Scientist: The target is bacterial small ribosomal subunit protein uS15: MLTKEQKDEISKEFGKNEGDTGSTEVQIALLSARITYLTEHLQQQPKDFSSRRGLLKLVGQRRNFLNYLKSRNLSSYDTIIQRLAIRRQVSG

The starting nanobody, numbered sequentially like the target, is: QVQLQESGGGLVQPGGSLRLSCAASGSSISPNIMGWYRQPPGKQREWVATINNDGFTNYADSVKGRFAISRDNAKNTVYLQMNDLKPEDTAVYYCNALRYTTYSWGQGTQVTVSS

The two are predicted to dock like this:
Amino acid sequence: MLTKEQKDEISKEFGKNEGDTGSTEVQIALLSARITYLTEHLQQQPKDFSSRRGLLKLVGQRRNFLNYLKSRNLSSYDTIIQRLAIRRQVSG
Amino acid sequence: QVQLQESGGGLVQPGGSLRLSCAASGSSISPNIMGWYRQPPGKQREWVATINNDGFTNYADSVKGRFAISRDNAKNTVYLQMNDLKPEDTAVYYCNALRYTTYSWGQGTQVTVSS
């Protein structure tokens, strides 16, 4: 669960600045955090199939945002995948 | 809560090498992403390199082939091996870590490349 402070920190790092929590870059960063939470949860609880399905949904959502960002702003796309250590998708 | 402590900075001649270290403490779980940024004199902080829990690495074009990021998950420590240093590499180097949504930054360590 994300605290207000955590959301604000992500917005400051990836957003257009103060109060902009809706930009594509911020959404990718928030999805990446949720993906990390579920990934670590599933390492401890590998038979939690509901969370596994939720993880796959989040990964798909992040891919959609990344594809959108790549088509609209390739420089920002490159920066976000580098900063978040996301593998560049070659096929899919 | 993760606390970051950088070390290894200093003065070095062009062509020299330095190894920076950044130890993360205050959590028994490794950060999922660790990285290095730098702030050259009079410029904005810029990204240098990142590494994730799986060992996947990324580098800025300006340092690729000369710098190597690595991590020791047992020690929660990230390293930056800097080879073939140039005056343009002079900067304060900052370690950062991301655990879920919490970003943590170190205090920075000065690297000066000069004759």
């Amino acid at each position: 669960m994300l605290t207000k402070e955590q959301k604000d920190e992500i917005s400051k790092e990836f957003g257009k600045n103060e109060g902009d929590t809706g930009s594509t870059e911020v959404q990718i960063a928030l999805l990446s955090a949720r993906i990390t939470y579920l990934t670590e949860h599933l390492q401890q609880q590998p038979k939690d199939f509901s969370s596994r399905r939720g993880l796959l949904k989040l990964v798909g959502q992040r891919r959609n945002f990344l594809n959108y960002l790549k088509s609209r702003n390739l420089s920002s796309y490159d920066t976000i995948i580098q900063r978040l250590a996301i593998r560049r998708q070659v096929s899919g | 809560q993760v606390q970051l402590q950088e070390s290894g900075g200093g003065l070095v001649q062009p062509g020299g090498s330095l190894r920076l270290s950044c130890a993360a403490s205050g959590s028994s779980i490794s950060p999922n992403i660790m990285g290095w940024y730098r702030q050259p004199p009079g410029k904005q902080r810029e990204w240098v390199a990142t590494i994730n829990n799986d060992g996947f690495t990324n580098y800025a074009d300006s340092v690729k082939g000369r710098f190597a990021i690595s991590r020791d998950n047992a020690k929660n420590t990230v390293y930056l091996q800097m080879n073939d240093l140039k005056p343009e590499d002079t900067a304060v180097y900052y370690c950062n870590a991301l655990r879920y949504t919490t970003y943590s930054w170190g205090q920075g360590t000065q690297v000066t490349v000069s004759s």

Colleague: All structures and binding effects here are computed, not measured.

Scientist: What does the binder mutation N32Y do in the first round?

Colleague: N32, in CDR1, rests against target T36. Tyrosine is computed to be unfavorable and yields no reliable pose. The ring may be hard to accommodate in this arrangement.

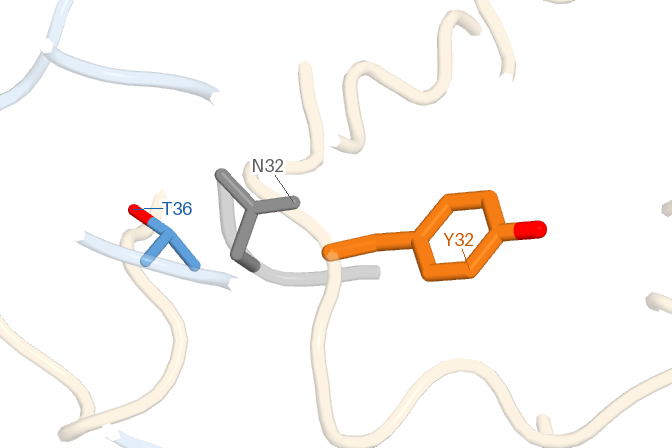
N32Y beside target T36, with the old side chain gray, the new one orange and target residues blue. In every panel, a dashed line is a polar contact in that particular model; the discussion ignores those that don't recur across predictions.

Scientist: What about N53S, L98F, Y100F and T101L together?

Colleague: Binder N53 and L98 graze target E40 and L84, respectively. Y100 lies against target T36, Y37 and E40, hydrogen bonding to E40, while T101 meets target L2 and bonds to Q6. The set is computed to be strongly unfavorable, with no dependable pose. Removing hydrogen-bonding hydroxyls could contribute, but no mutation is isolated.

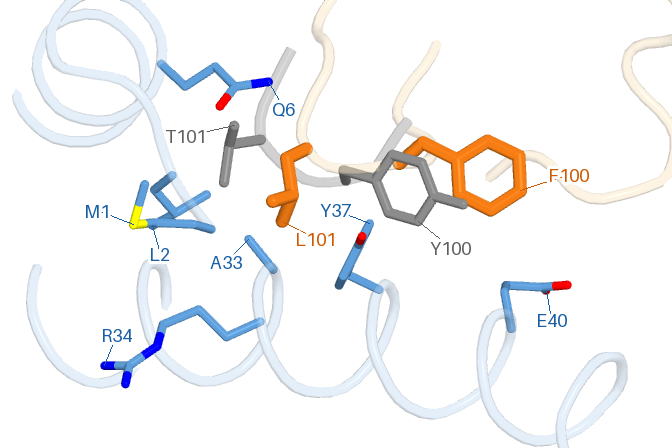
T101L and Y100F with target L2, Q6, Y37 and E40.

Scientist: And F56I, in CDR2?

Colleague: F56 covers the target loop of A85, I86 and R87. The computed effect is unfavorable. Isoleucine can't be placed with confidence, but a branched chain probably covers that loop less well than a flat ring.

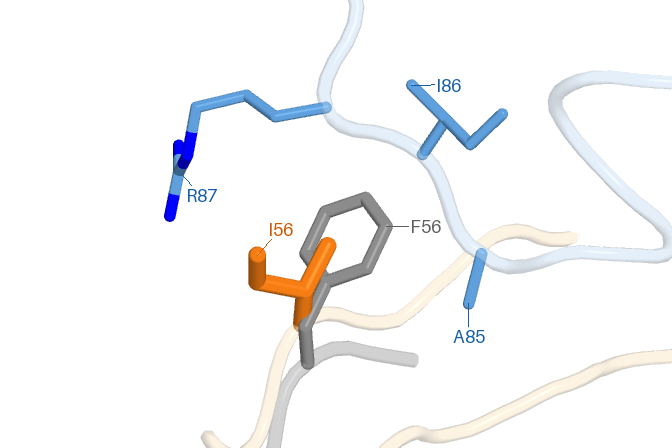
F56I with target A85, I86 and R87.

Scientist: How does Y103W fare?

Colleague: Y103, in CDR3, leans on E13 and F14 of a target helix. Tryptophan is computed to be highly unfavorable. The pose is uncertain, though the double ring may be too bulky here.

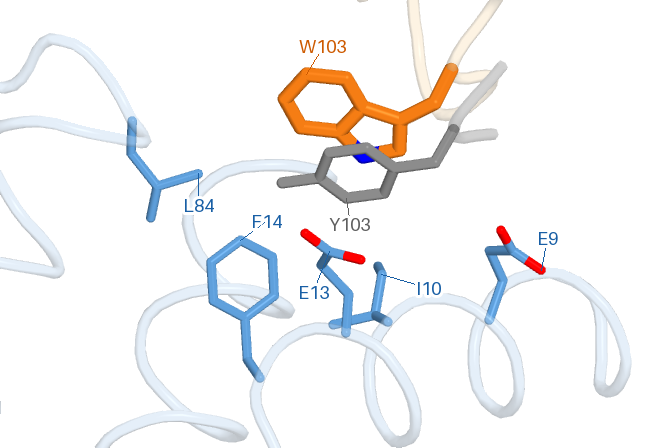
Y103W with target E9, I10, E13 and F14.

Scientist: What happens with F56H?

Colleague: This again replaces the phenyl ring on target A85, I86 and R87, and it is computed to be unfavorable. No trustworthy pose emerges. Histidine is flat but smaller and more polar, suggesting that nonpolar area matters as well as shape.

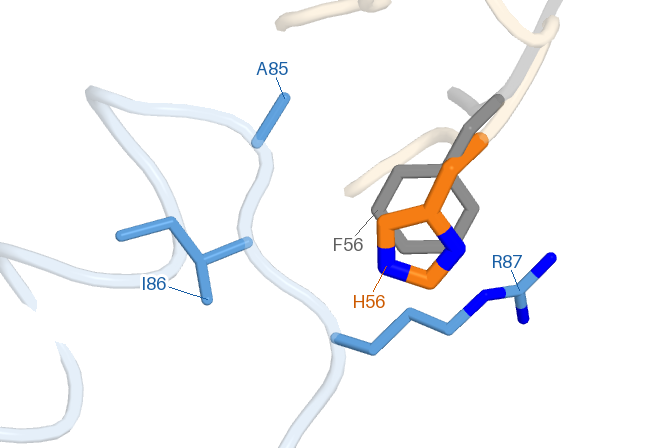
F56H with target A85, I86 and R87.

Scientist: Next come I33L, N53G, F56I and T102Y.

Colleague: Binder I33 contacts target L84 and A85, and F56 covers the adjoining loop. N53 and T102 skim target E40 and E9, respectively. Together the mutations are computed to be unfavorable, leaving the pose unresolved. F56I is costly alone, so the others can't be judged.

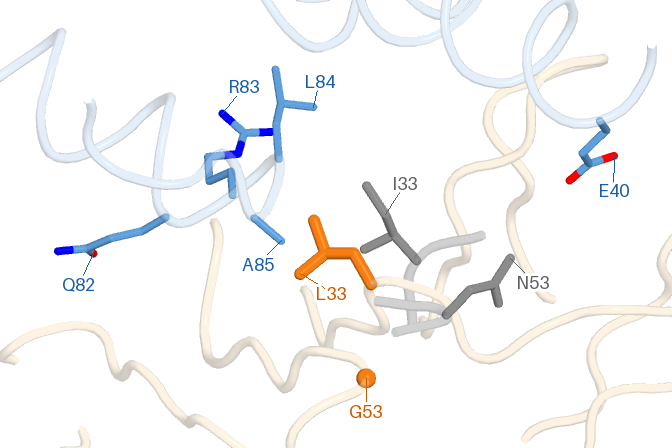
I33L and N53G with target E40, L84 and A85.

Scientist: What about D54G, N58A, T102S and Y103F?

Colleague: Binder D54 has no stable partner, N58 meets target Q82, T102 skims target E9, and Y103 leans on target E13 and F14. This combination is computed to be favorable and becomes the parent.

The binder shifts. F103 spans target E9, I10, E13 and F14, A58 keeps target Q82, S102 brushes target L2 and Q6, and G54 stays free. Binder P31 gains target E40, and I33 gains target S32 and T36. Gone are N32's contact with target T36, T50's hydrogen bond to the target Q82 backbone, and R99's salt bridge to target E40. Losing the hydroxyl may let the ring settle against the helix's nonpolar surface, but credit belongs to the whole set.

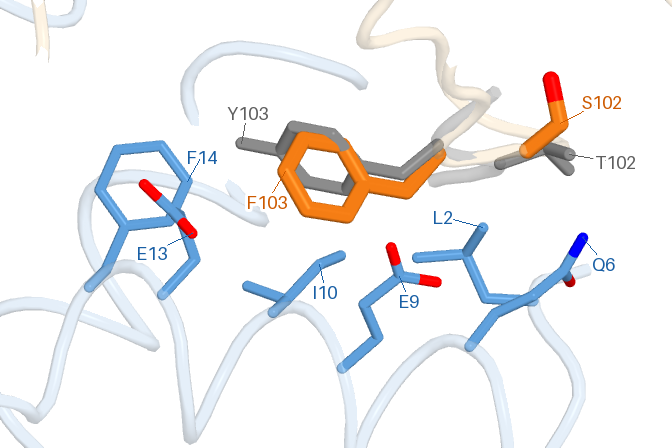
Y103F and T102S with target Q6, I10, E13 and F14, the old binder laid onto the new pose.

Scientist: On that parent, what do N53H, A58H, R99I and T101L do?

Colleague: N53 now sits against target T36, and A58 against target Q82. R99 lightly touches target L2 and A33, as T101 does target M1, L2 and Q6. The round is computed to be unfavorable.

In a shifted pose, H58 meets target Q82 and A85 and bonds to the I86 backbone, while I99 contacts target A33 and T36. H53 only grazes target T39, and L101 target Q6. Binder I33 loses target S32 and T36, and binder Y37 loses target E13, so the local gains may cost a better overall fit.

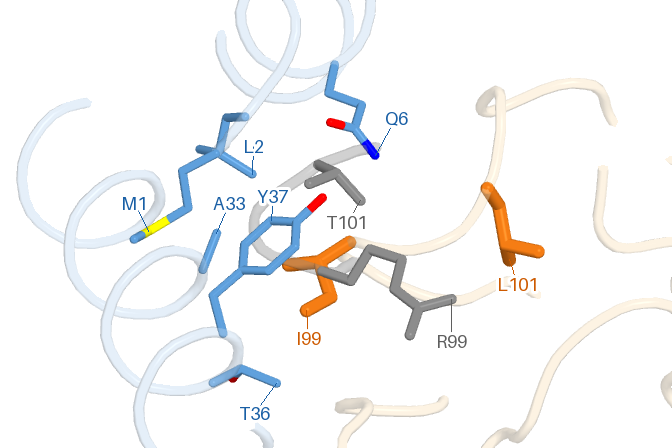
R99I and T101L with target L2, Q6, A33 and T36.

Scientist: And L98M alone?

Colleague: L98, in CDR3, rests on target A33. Methionine comes out as unfavorable in the computation. It merely brushes target L84, and binder F56 loses target I86. Branched leucine may fill this space better than a flexible, straight chain.

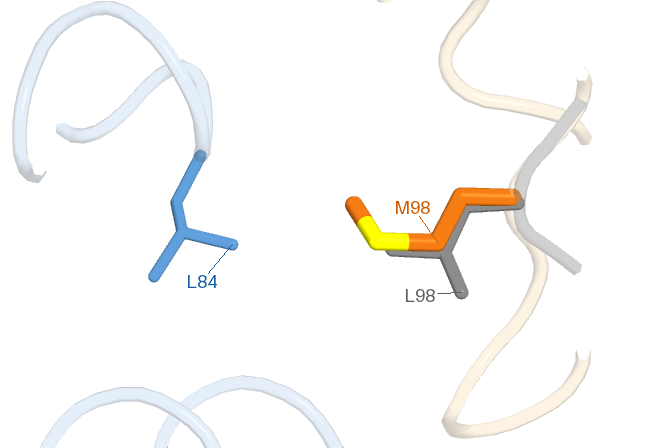
L98M with target L84, the old binder laid onto the new pose.

Scientist: What does N52L do?

Colleague: N52, in CDR2, lies against target A85 and hydrogen bonds to its backbone. The swap is computed to be very unfavorable, without a credible pose. Leucine is similar in size but cannot make that bond, which likely explains the loss.

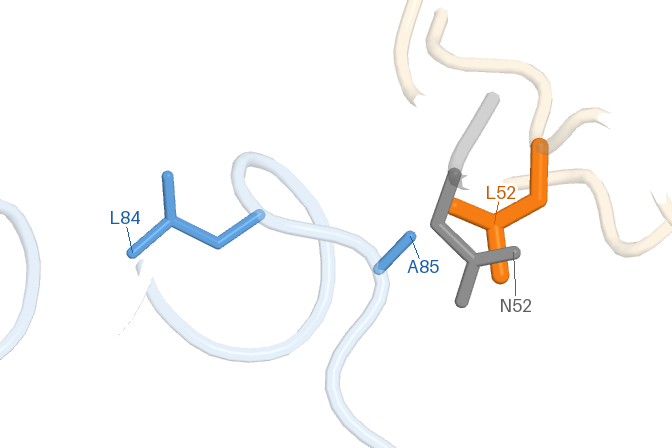
N52L with target L84 and A85.

Scientist: How about S30Y, N32W, N52T and R99S?

Colleague: S30 contacts target E40, N32 grazes target T36, N52 bonds to target A85, and R99 skims target L2 and A33. The computed result is unfavorable.

W32 settles on target T36 and binder N53 gains a bond to target E40. However, Y30 has no lasting partner, T52 only brushes target A85, and S99 target L2. Binder I33, Y37 and T50 also lose contacts. Giving up the backbone bond is one plausible cause.

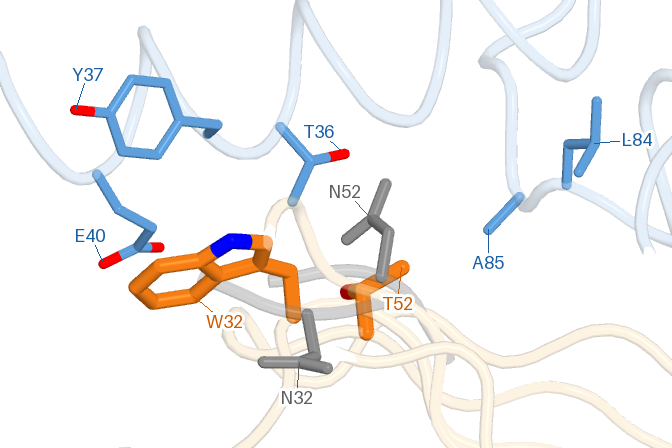
N32W and N52T with target T36, E40 and A85.

Scientist: What about R99G?

Colleague: R99, in CDR3, has only glancing contact with target L2 and A33. Glycine is computed to be strongly favorable and is carried forward.

G99 touches the same residues just as lightly, but its neighbor Y100 gains a backbone-to-backbone hydrogen bond with target L2. Binder P31's backbone bonds to target T36, and F103 reaches target Q6. Binder Y37 loses target E13, and W105 its bond to target E9. Glycine probably allows a loop shape that residues with side chains resist.

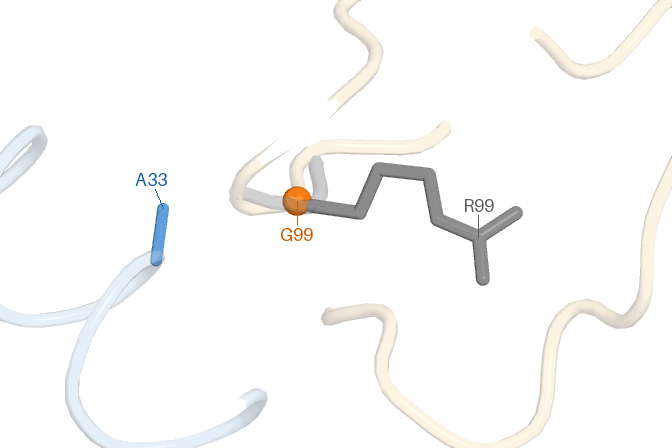
R99G with target A33.

Scientist: And N32Y on this parent?

Colleague: Here N32 has no consistent target contact. The mutation is computed to be favorable, giving a new parent. Y32 just grazes target T36, while binder S30 and N53 close onto target E40, N53 with a hydrogen bond. P31's backbone bond to target T36 disappears. The benefit looks indirect, and the contrast with the first round suggests it depends on the intervening mutations.

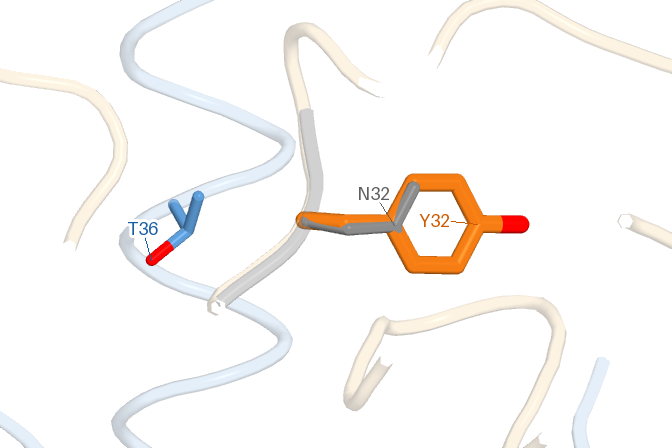
N32Y with target T36.

Scientist: What follows from F56Y, G99R, S102R and F103R?

Colleague: F56 covers the target's A85 loop, G99 skims target L2 and A33, and S102 target L2 and Q6. F103 spans target Q6, E9, I10, E13 and F14. These mutations are computed to be sharply unfavorable, and no pose is convincing. Undoing the glycine and replacing a well-surrounded ring with a charge are both likely costs.

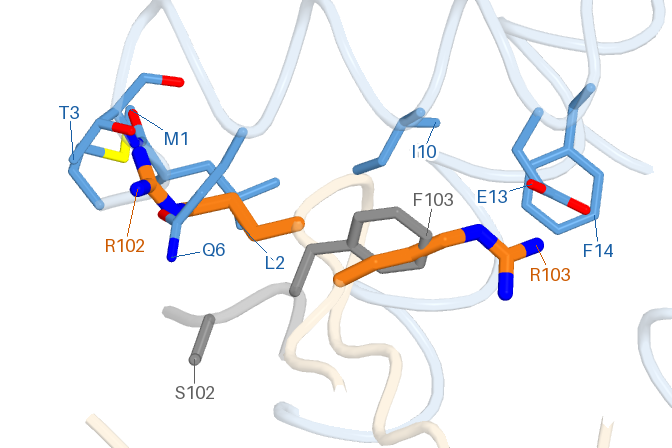
F103R and S102R with target L2, Q6, I10 and F14, the variant laid onto the parent's pose.

Scientist: And I51V, F56H, L98F and F103I?

Colleague: I51 grazes target A85, F56 and F103 sit as just described, and L98 now nestles against target I10, F14 and A33. The computed outcome is strongly unfavorable.

F98 adds target A29 and L84, but H56 keeps only target R87, I103 meets only target L2 and I10, and V51 has no steady partner. Reduced coverage at 56 and 103 may outweigh the extra packing at 98.

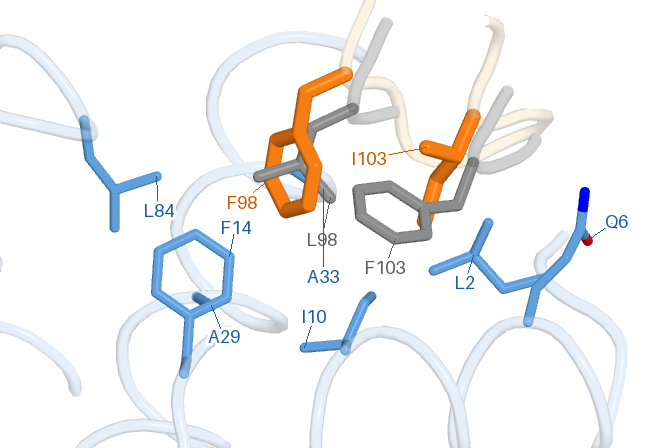
L98F and F103I with target I10, F14, A29 and A33.

Scientist: What about P31S, N52F, F56Q and F103Y?

Colleague: P31 rests on target Y37 and E40, N52 and F56 hold the target's A85 loop, and F103 lies along the helix from target Q6 to F14. This set is computed to be highly unfavorable.

S31 makes only light contact, F52 moves to target T36, Q56 disengages, and Y103 keeps target Q6, E9 and I10 but loses E13 and F14. Several anchors seem to weaken at once, so none can be singled out.

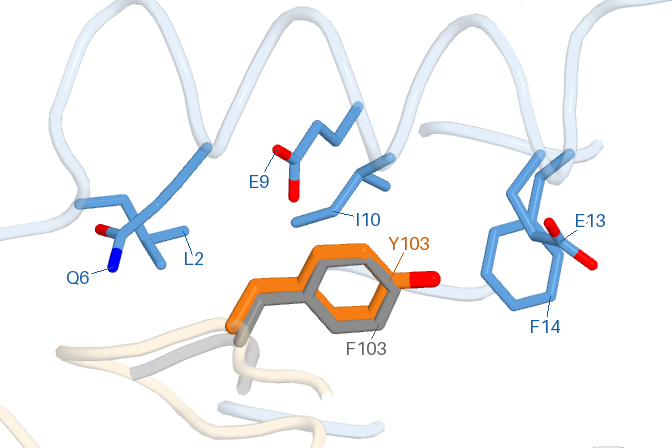
F103Y with target Q6, E9, I10, E13 and F14.

Scientist: How do S30R, I33S, I51F and A58T fare?

Colleague: S30 meets target E40, I33 target S32 and T36, and A58 target Q82, while I51 brushes target A85. The combination is computed to be very unfavorable.

R30 forms a salt bridge with target E40, and T58 bonds to the target Q82 backbone. Yet S33 and F51 lack stable contacts, and binder N53 loses its bond to target E40. New polar links, which compete with water, may not repay the lost packing.

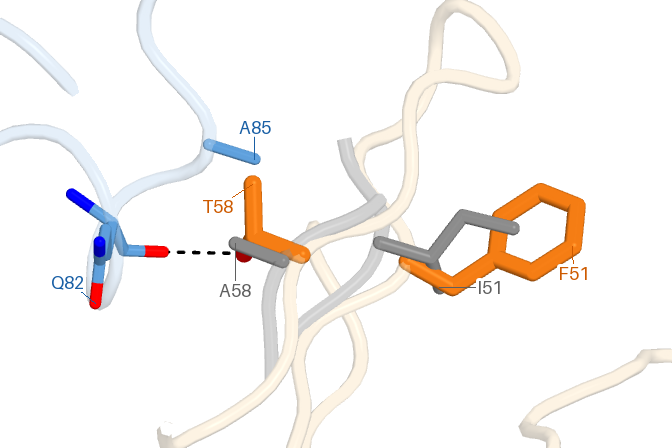
A58T and I51F with target Q82 and A85.

Scientist: What does T101Y do?

Colleague: T101, in CDR3, lightly touches target M1, L2 and Q6. Tyrosine is computed to be about neutral, so the parent stays. Y101 lies against target M1 and Y37, and the contacts don't explain why that brings no gain.

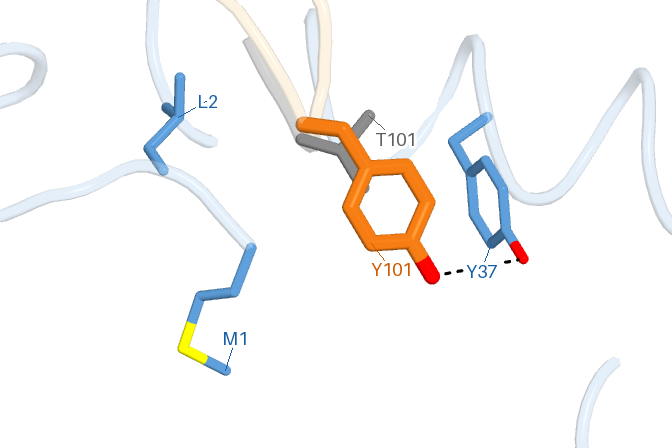
T101Y with target M1, L2 and Y37.

Scientist: Which design is best overall?

Colleague: The one carrying N32Y, D54G, N58A, R99G, T102S and Y103F. It is computed to be far more favorable than the start, with a confidently modelled interface: QVQLQESGGGLVQPGGSLRLSCAASGSSISPYIMGWYRQPPGKQREWVATINNGGFTAYADSVKGRFAISRDNAKNTVYLQMNDLKPEDTAVYYCNALGYTSFSWGQGTQVTVSS

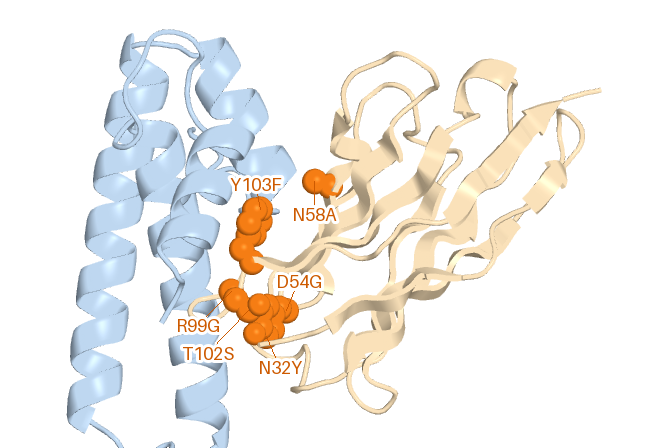
The final complex, target pale blue and binder pale orange, with side chains that differ from the start as orange spheres.

Scientist: So what does this target want from a binder?

Colleague: The predictions favor nonpolar side chains against target I10 and F14, supplied by binder L98 and F103. They favor glycine at 99, probably for loop shape, with Y100 lying on target R34 and Y37. At the target loop from A85 to R87, they prefer binder N52 for a backbone hydrogen bond and F56 for flat, nonpolar cover. Along the helix from target S32 to E40, binder S30, P31 and I33 provide packing and N53 a hydrogen bond, while Y32 helps only in the later setting. The binder's framework contributes too, with Y37 bonding to target R83 and R45 pairing with target E13.

The predictions argue against tryptophan at binder position 103, methionine at 98, leucine at 52, and isoleucine or histidine at 56. They also discourage adding contacts at the expense of those already holding the interface together.